Modeled Replacements in a Nanobody Against a MerR-Type Domain

The target was the HTH merR-type domain-containing protein from Hahella, and the binder was a nanobody.

Target sequence: MAREIKIDVTYSFTLGELSDRAGVSPDFILELVDLGVLEPTRKDKVLIFESRSLARLQRARRLQRDLDVNLPGIAMCLDLLDEIKQLRWEIDNLRRLHKSEFEE

Starting nanobody sequence: QVQLVETGGGLVQAGGSLRLSCAASGNTSFLKAFGWFRQAPGKQRELVAAILPSVPDIYADSVKGRFTISRDNTKGSVYLQMNSLKPEDTAVYYCAALAEEDEDDFEFYWGRGTQVTVSS

Predicted starting complex, target first:
């Protein structure tokens, strides 16, 4: 009998653990690190990846599959998507401030 | 229901210039970004340049300082000014547009491509 638990906890992955979880080679992950797509921390010569790296890695794989674009192109596309997300967040903040002023 | 049509490709000598144009039609109000990709024979497609409102344009390292992406918001056209062309720039150039509804729900629209050939 399995209980479904959603745990909102930040996990850390070694390179091997991330590779296994995402179903990609360690070399693919390291190329993304070289391109700045993934930003692990280093503890005693070991790369440590935060849980958000898994989501970002999975998005990179989707872009690679769907667009047939090289890795530098995937990195640029991910940066583009990040900028769109940031702009949307800023617009939503401005709309909340404007709405609050309007309703006062 | 977005259509992208590229024009301006052709044959040019090394050191020359070309200007590519991309006309977007249909329901373009949901497009978040525009870009130019290229694909040389036997190679994967690569992103050349991208433009978003209110942020710096993005360029591949191989074209920085030589290519300039721009948009005419009045006409809804996107351009790629290509200067100091090299034989390595020979490729089919595709206009692309990104529609994005949320962070995991995005779609790309593609033009048919225009051939750019740079001779020695």
């Amino acid at each position: 009998m399995a209980r479904e638990i959603k745990i909102d906890v930040t996990y850390s992955f070694t390179l091997g653990e991330l590779s296994d979880r995402a179903g990609v080679s360690p070399d693919f992950i390291l190329e993304l690190v070289d391109l700045g797509v993934l930003e692990p921390t280093r503890k005693d010569k070991v790369l440590i990846f935060e849980s958000r790296s898994l989501a970002r890695l999975q998005r990179a794989r989707r872009l690679q599959r769907d667009l047939d674009v090289n890795l530098p192109g995937i990195a640029m596309c991910l940066d583009l998507l990040d900028e769109i997300k940031q702009l949307r967040w800023e617009i939503d903040n401005l709309r909340r401030l404007h709405k609050s002023e309007f309703e006062e | 229901q977005v259509q992208l049509v590229e024009t301006g490709g052709g044959l040019v000598q090394a050191g020359g210039s070309l200007r590519l144009s991309c006309a977007a039609s249909g329901n373009t109000s949901f497009l978040k970004a525009f870009g130019w990709f290229r694909q040389a024979p036997g190679k994967q497609r690569e992103l050349v340049a991208a433009i978003l409102p209110s942020v710096p344009d993005i360029y591949a390292d191989s074209v920085k300082g030589r290519f300039t992406i721009s948009r005419d918001n009045t006409k809804g056209s996107v351009y790629l000014q290509m200067n100091s062309l090299k034989p390595e720039d020979t490729a089919v150039y595709y206009c692309a547009a990104l529609a994005e509804e949320d962070e995991d729900d995005f779609e790309f629209y593609w033009g048919r491509g225009t051939q750019v050939t740079v001779s020695s």

No binding was measured; the structures and the effects described here were all computed by a structure prediction model.

The first mutant carried F106->L, in the third CDR loop. After this replacement, the binder was predicted to hold on to the target more loosely than the template did. F106 had packed on the target's R62, L63 and L81, and its backbone had hydrogen-bonded to R62. With L106 the model did not settle on a well-defined placement, so the new contacts could not be read. Leucine is smaller and lacks the aromatic ring, which may have left this patch less well covered.

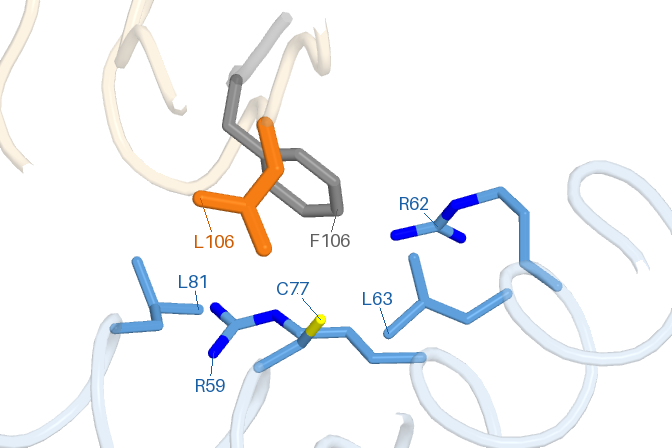
F106->L, with the old side chain in gray, the new one in orange and the target's R59, R62, L63, C77 and L81 in blue. Each close-up shows one of several predicted models, with close polar atoms joined by dashes; some don't hold up in repeat predictions, and the text doesn't count them.

The next mutant, E100->W, changed another residue of the third loop. When it was modeled, the complex with the target was destabilized. In the template, E100 formed a salt bridge with the target's R88. Tryptophan carries no charge to offer that arginine, a likely reason for the loss, though the pose was again too uncertain to show what W106's neighbor in the loop, W100, touched instead.

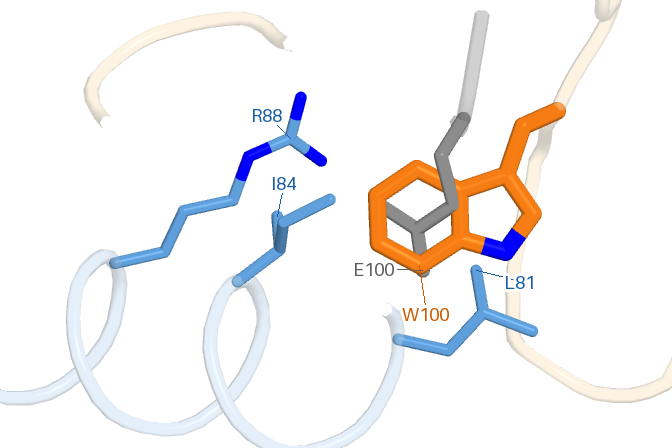
E100->W, shown with the target's L81, I84 and R88.

Position 106 was then changed again, this time by F106->W. For binding to the target, the replacement was predicted to be beneficial. W106 kept the packing on the target's R62, L63 and L81 and the backbone hydrogen bond to R62, and it added packing on R59. The larger aromatic surface probably accounts for the gain. This mutant became the new template.

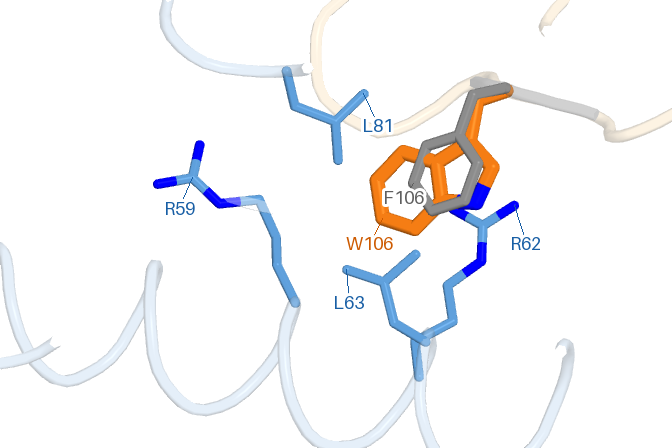
F106->W, shown with the target's R59, R62, L63 and L81.

F108->Y altered the third loop near its end. After this replacement, the binder was predicted to hold on to the target far more loosely than the template did. F108 had packed on two of the target's leucines, L63 and L67. Tyrosine keeps the ring but adds a polar hydroxyl, which may suit such greasy surroundings poorly. No dependable placement of Y108 emerged to test that idea.

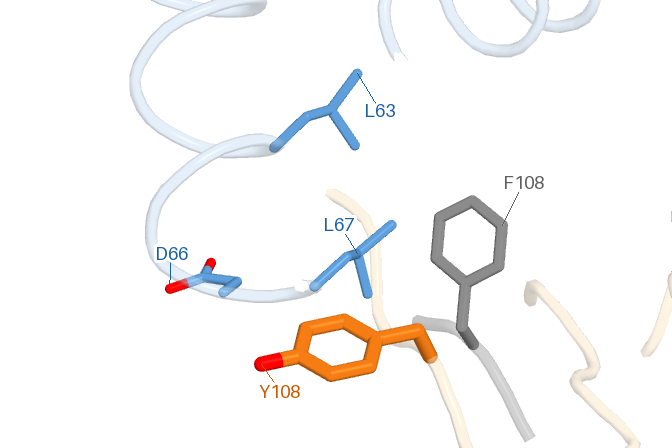
F108->Y, shown with the target's L63, D66 and L67.

In the following mutant, W106->E, the tryptophan of the template gave way to an acid. When it was modeled, the complex was destabilized. W106 had packed on the target's R59, R62, L63 and L81, whereas E106 made no lasting contact with the target. The binder's E103 also lost its salt bridge with the target's K85, while Q39 and Q44 gained hydrogen bonds to D68. Despite the arginines nearby, a charged side chain did not replace the lost aromatic packing.

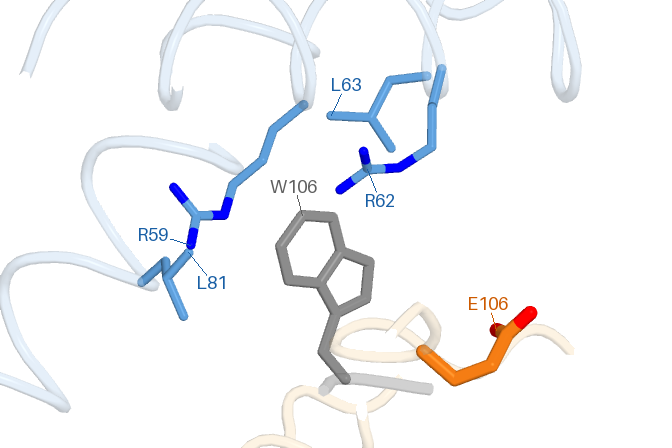
W106->E, shown with the target's R59, R62, L63 and L81.

K32->T lay in the first CDR loop. For binding to the target, it was predicted to be roughly neutral. K32 had packed on the target's I84; the shorter T32 only grazed I84 and R88. The binder's I58 and L98 each gave up a contact as well, with M76 and I84 respectively. That so little changed suggests the lysine's packing contributed only modestly.

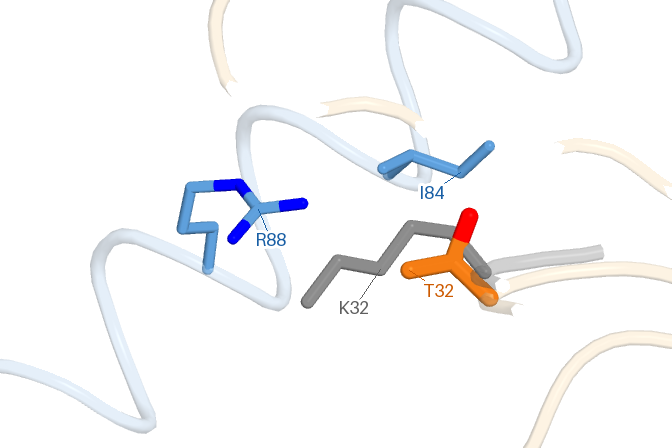
K32->T, shown with the target's I84 and R88.

E103->D shortened an acidic side chain in the third loop. After this replacement, the binder was predicted to hold on to the target about as tightly as the template did. E103 had formed salt bridges with the target's R59 and K85. D103 still packed on K85 but paired with R88 instead. The negative charge was kept among several basic target residues, which plausibly explains the small effect.

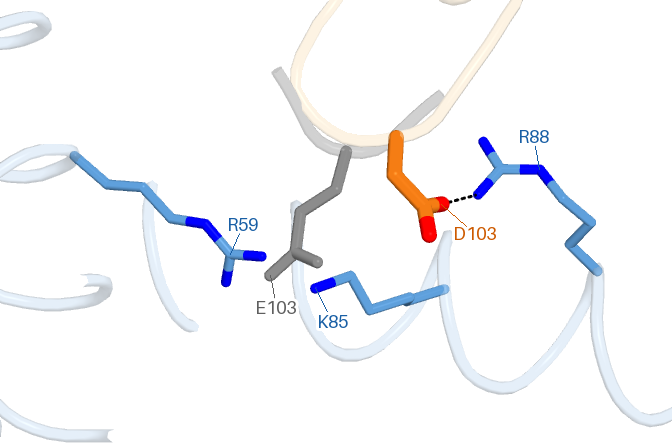
E103->D, shown with the target's R59, K85 and R88.

At position 100, the glutamate was next exchanged for a small nonpolar residue, E100->V. When it was modeled, the complex was destabilized. V100 packed on the target's I84, and its backbone hydrogen-bonded to R88, as did that of the binder's E101. The salt bridge between E100 and R88 was gone, however, and valine's side chain has no polar group with which to replace it.

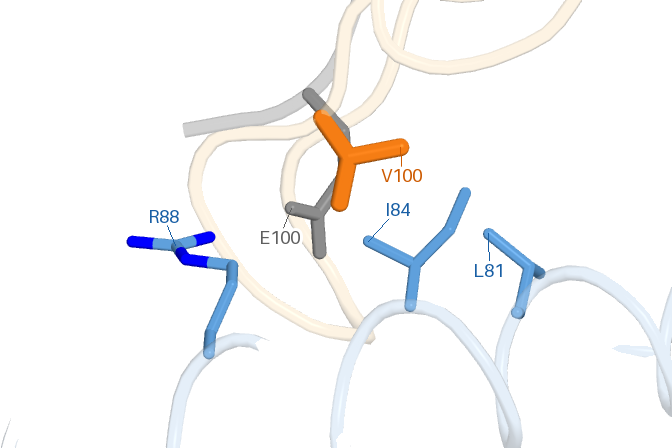
E100->V, shown with the target's L81, I84 and R88.

A50->T made a slightly larger, more polar residue of an alanine in the second CDR loop. For binding to the target, it was predicted to be roughly neutral. Both A50 and T50 packed on the target's L80. Around them, E100 gained packing on I84, while F37, I58 and W106 lost contacts with C77, L80 and R59 respectively. Threonine is only a little bigger than alanine, in keeping with the small effect.

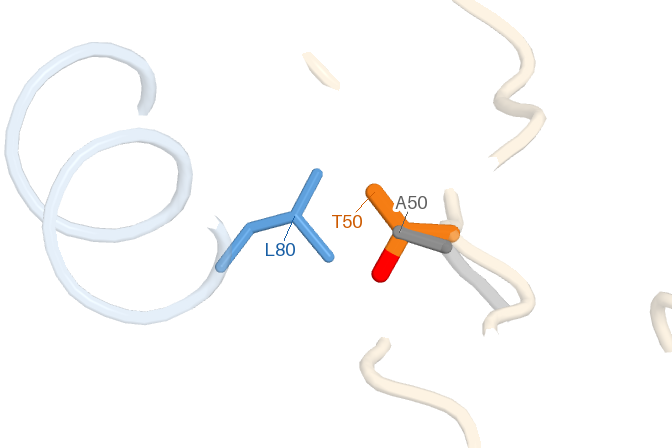
A50->T, shown with the target's L80.

The same alanine was also exchanged for a large aromatic residue, A50->Y. After this replacement, the binder was predicted to hold on to the target more tightly than the template did. Y50 kept the packing on the target's L80 and extended it to M76. Some contacts of I58 and W106 disappeared, but the broader aromatic surface at position 50 may have outweighed them. This mutant was carried forward as the template, now with W106 and Y50.

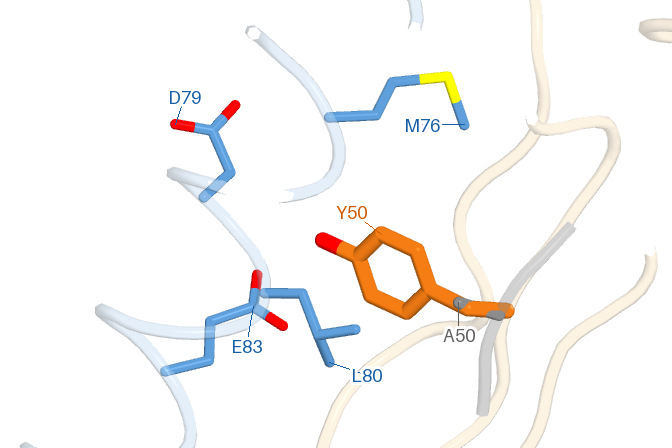
A50->Y, shown with the target's M76, D79, L80 and E83.

E101->D changed a third-loop residue at the edge of the contact area. When it was modeled, the complex was essentially unaffected. Both E101 and D101 lay at the margin of the target's R88, touching it only lightly. The replacement preserved the charge and shortened the side chain, and with so little contact at stake, a small effect is unsurprising.

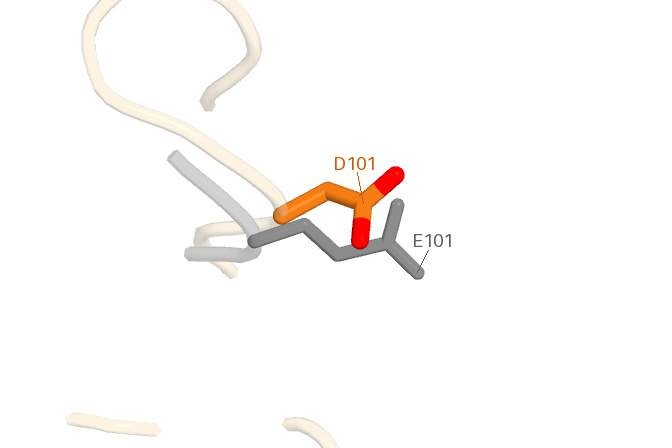
E101->D, where no target residue lies close enough to be drawn.

W106->Q then put an uncharged polar residue in place of the template's tryptophan. For binding to the target, it was predicted to be strongly detrimental. W106 had packed on the target's R62, L63 and L81 and made its backbone hydrogen bond to R62; Q106 kept no lasting contact. The binder's A33, Q44 and E103 also lost contacts, with L80, V69 and R59. Since glutamine has no charge, the likelier cause is the loss of the large aromatic side chain.

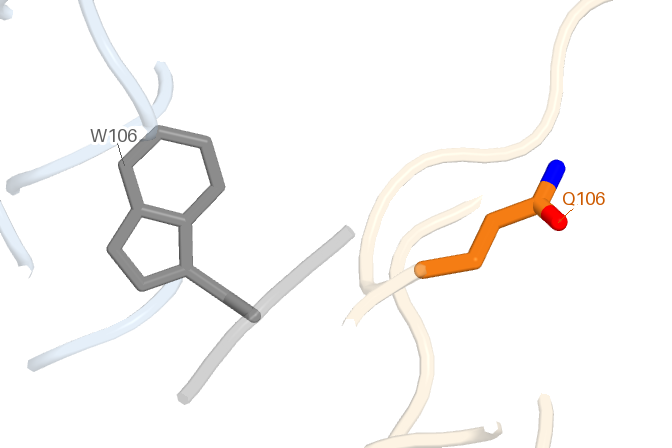
W106->Q, with the old binder laid onto the new pose and no target residue close enough to be drawn.

I58->K introduced a positive charge into the second loop. After this replacement, the binder was predicted to hold on to the target more tightly than the template did. The contacts do not clearly explain why: I58 had only brushed against the target's M76 and E83, and K58 only brushed against M76. The one gain elsewhere was packing of the binder's Y50 on E83. K58 joined Y50 and W106 in the new template.

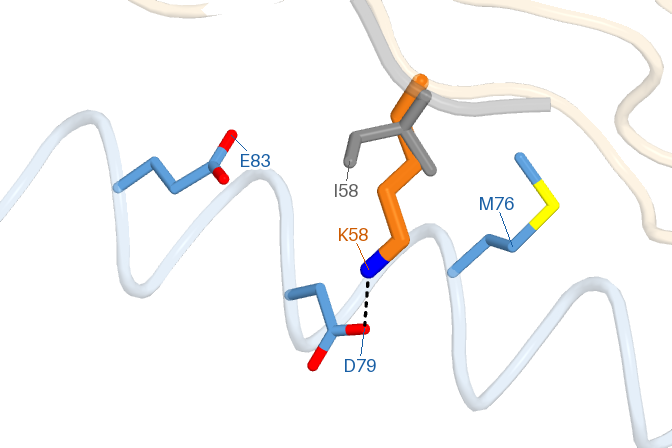
I58->K, shown with the target's M76, D79 and E83.

L52->E, also in the second loop, replaced a greasy residue with an acid. When it was modeled, the complex was destabilized. L52 had packed on the target's L80, E83 and L87, but E52 kept only L80. A charged side chain is poorly suited to leucines, and the target's own acidic E83 would be expected to repel it. New contacts elsewhere, including a hydrogen bond from R45 to the backbone of L67, did not make up for the change.

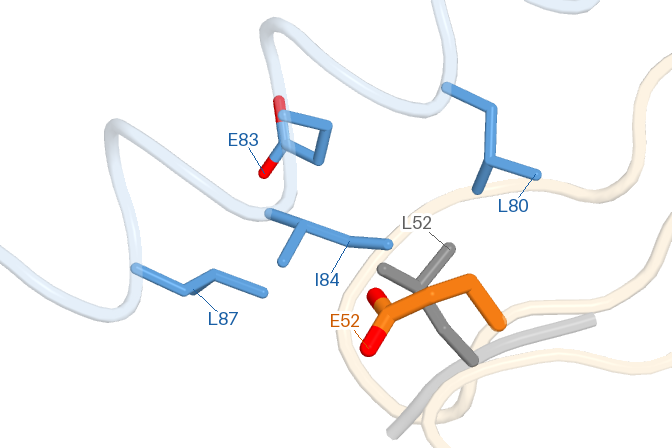
L52->E, shown with the target's L80, E83, I84 and L87.

E101->Q removed the charge at position 101 while keeping the side chain's length. For binding to the target, it was predicted to be roughly neutral. Like E101, Q101 made only slight contact with the target's R88. Along with the result for D101, this suggests that neither charge nor length mattered much at this position.

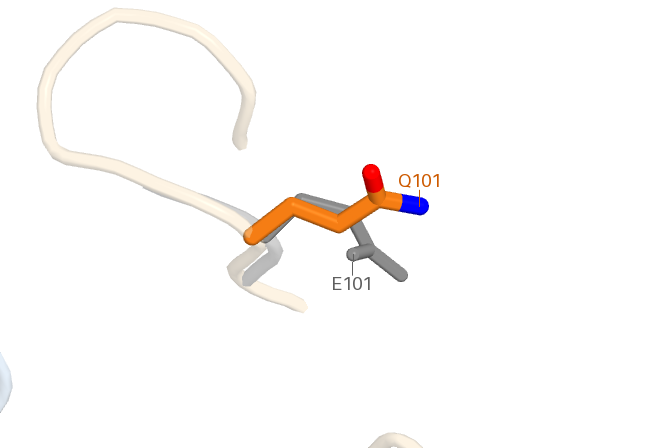
E101->Q, where no target residue lies close enough to be drawn.

Y50->R exchanged the template's tyrosine for a basic residue. After this replacement, the binder was predicted to hold on to the target far more loosely than the template did. Y50 had packed on the target's M76, L80 and E83 and hydrogen-bonded to E83. An arginine might have been expected to pair with that glutamate, but the model gave no reliable pose for R50. Loss of the aromatic packing is a possible cause.

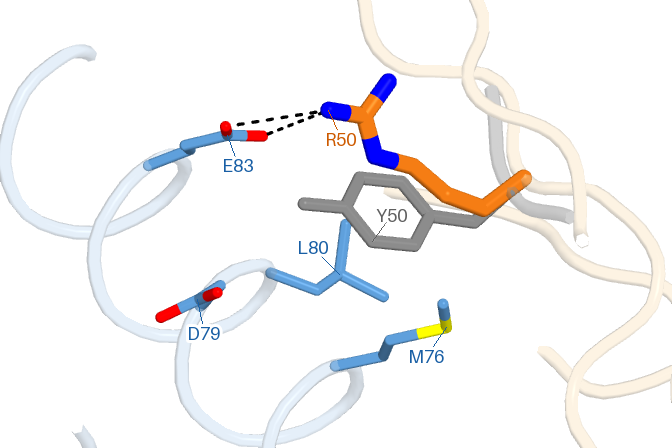
Y50->R, shown with the target's M76, D79, L80 and E83.

E100->N placed a neutral but polar residue at position 100. When it was modeled, the complex was essentially unaffected. E100 had packed on the target's I84 and formed a salt bridge with R88. N100 kept the packing and replaced the salt bridge with hydrogen bonds to R88, one of them from its backbone. A polar side chain that can still engage the arginine may therefore suffice here, even without a charge.

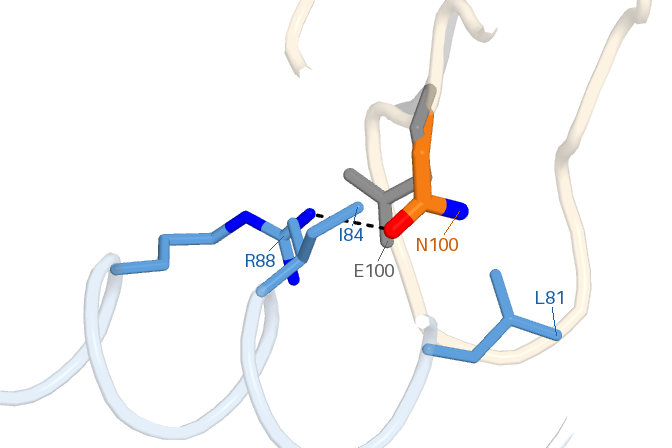
E100->N, shown with the target's L81, I84 and R88.

F108->M replaced the ring at position 108 with a flexible, nonpolar chain. For binding to the target, it was predicted to be roughly neutral. F108 and M108 both packed on the target's L67. Small exchanges occurred elsewhere, with W106 gaining L67 and L98 losing I84. Keeping a sizeable nonpolar side chain appears to have been enough.

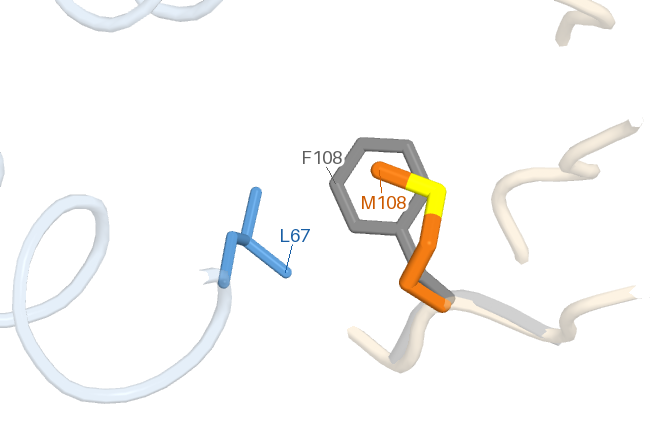
F108->M, shown with the target's L67.

D102->N neutralized another acid in the third loop. After this replacement, the binder was predicted to hold on to the target about as tightly as the template did. Both D102 and N102 made only slight contact with the target's R88, so little depended on the charge. The binder's L98 lost its packing on I84, without an appreciable cost.

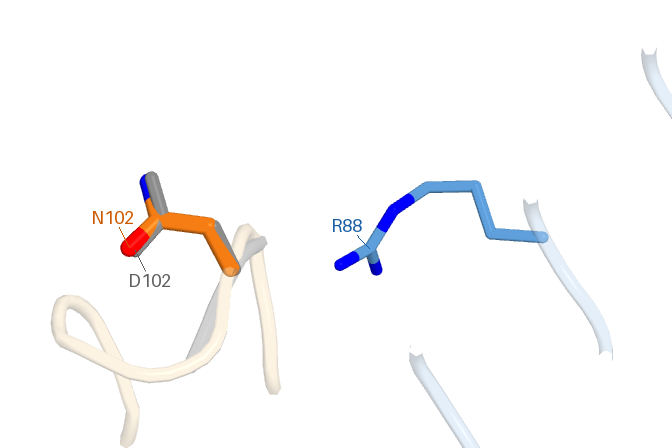
D102->N, shown with the target's R88.

The best design overall was therefore the template carrying F106->W, A50->Y and I58->K, which was predicted to bind far better than the starting nanobody.

Final nanobody sequence: QVQLVETGGGLVQAGGSLRLSCAASGNTSFLKAFGWFRQAPGKQRELVAYILPSVPDKYADSVKGRFTISRDNTKGSVYLQMNSLKPEDTAVYYCAALAEEDEDDWEFYWGRGTQVTVSS

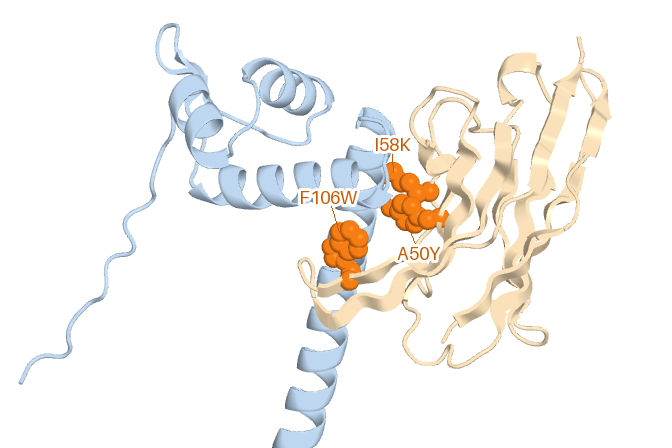
The whole final complex, with the target in pale blue, the binder in pale orange and the side chains that differ from the start as orange spheres.

Taken together, the predictions favor a binder that sets large nonpolar and aromatic side chains against the target's helices and places polar or acidic ones beside its basic residues. Position 106 was the clearest case: tryptophan was favored over phenylalanine beside R62, L63 and L81, while leucine, glutamate and glutamine were all disfavored. Position 50 favored tyrosine, which reached M76, L80 and E83; alanine and threonine were weaker there, and arginine is best avoided. Position 108 accepted phenylalanine or methionine against L67, but not tyrosine. Position 52 favored leucine over glutamate.

Position 100 needed a side chain able to engage R88, a role that glutamate and asparagine filled and tryptophan and valine did not. At position 103 either acid served, near R59, K85 and R88. Lysine was favored over isoleucine at position 58, for reasons the contacts leave open. Positions 32, 101 and 102 tolerated the few replacements tried and appear to offer less leverage. Other contacts in the final model, such as those of R45, L47, L98 and D104, were never tested by replacement, so their importance remains unknown.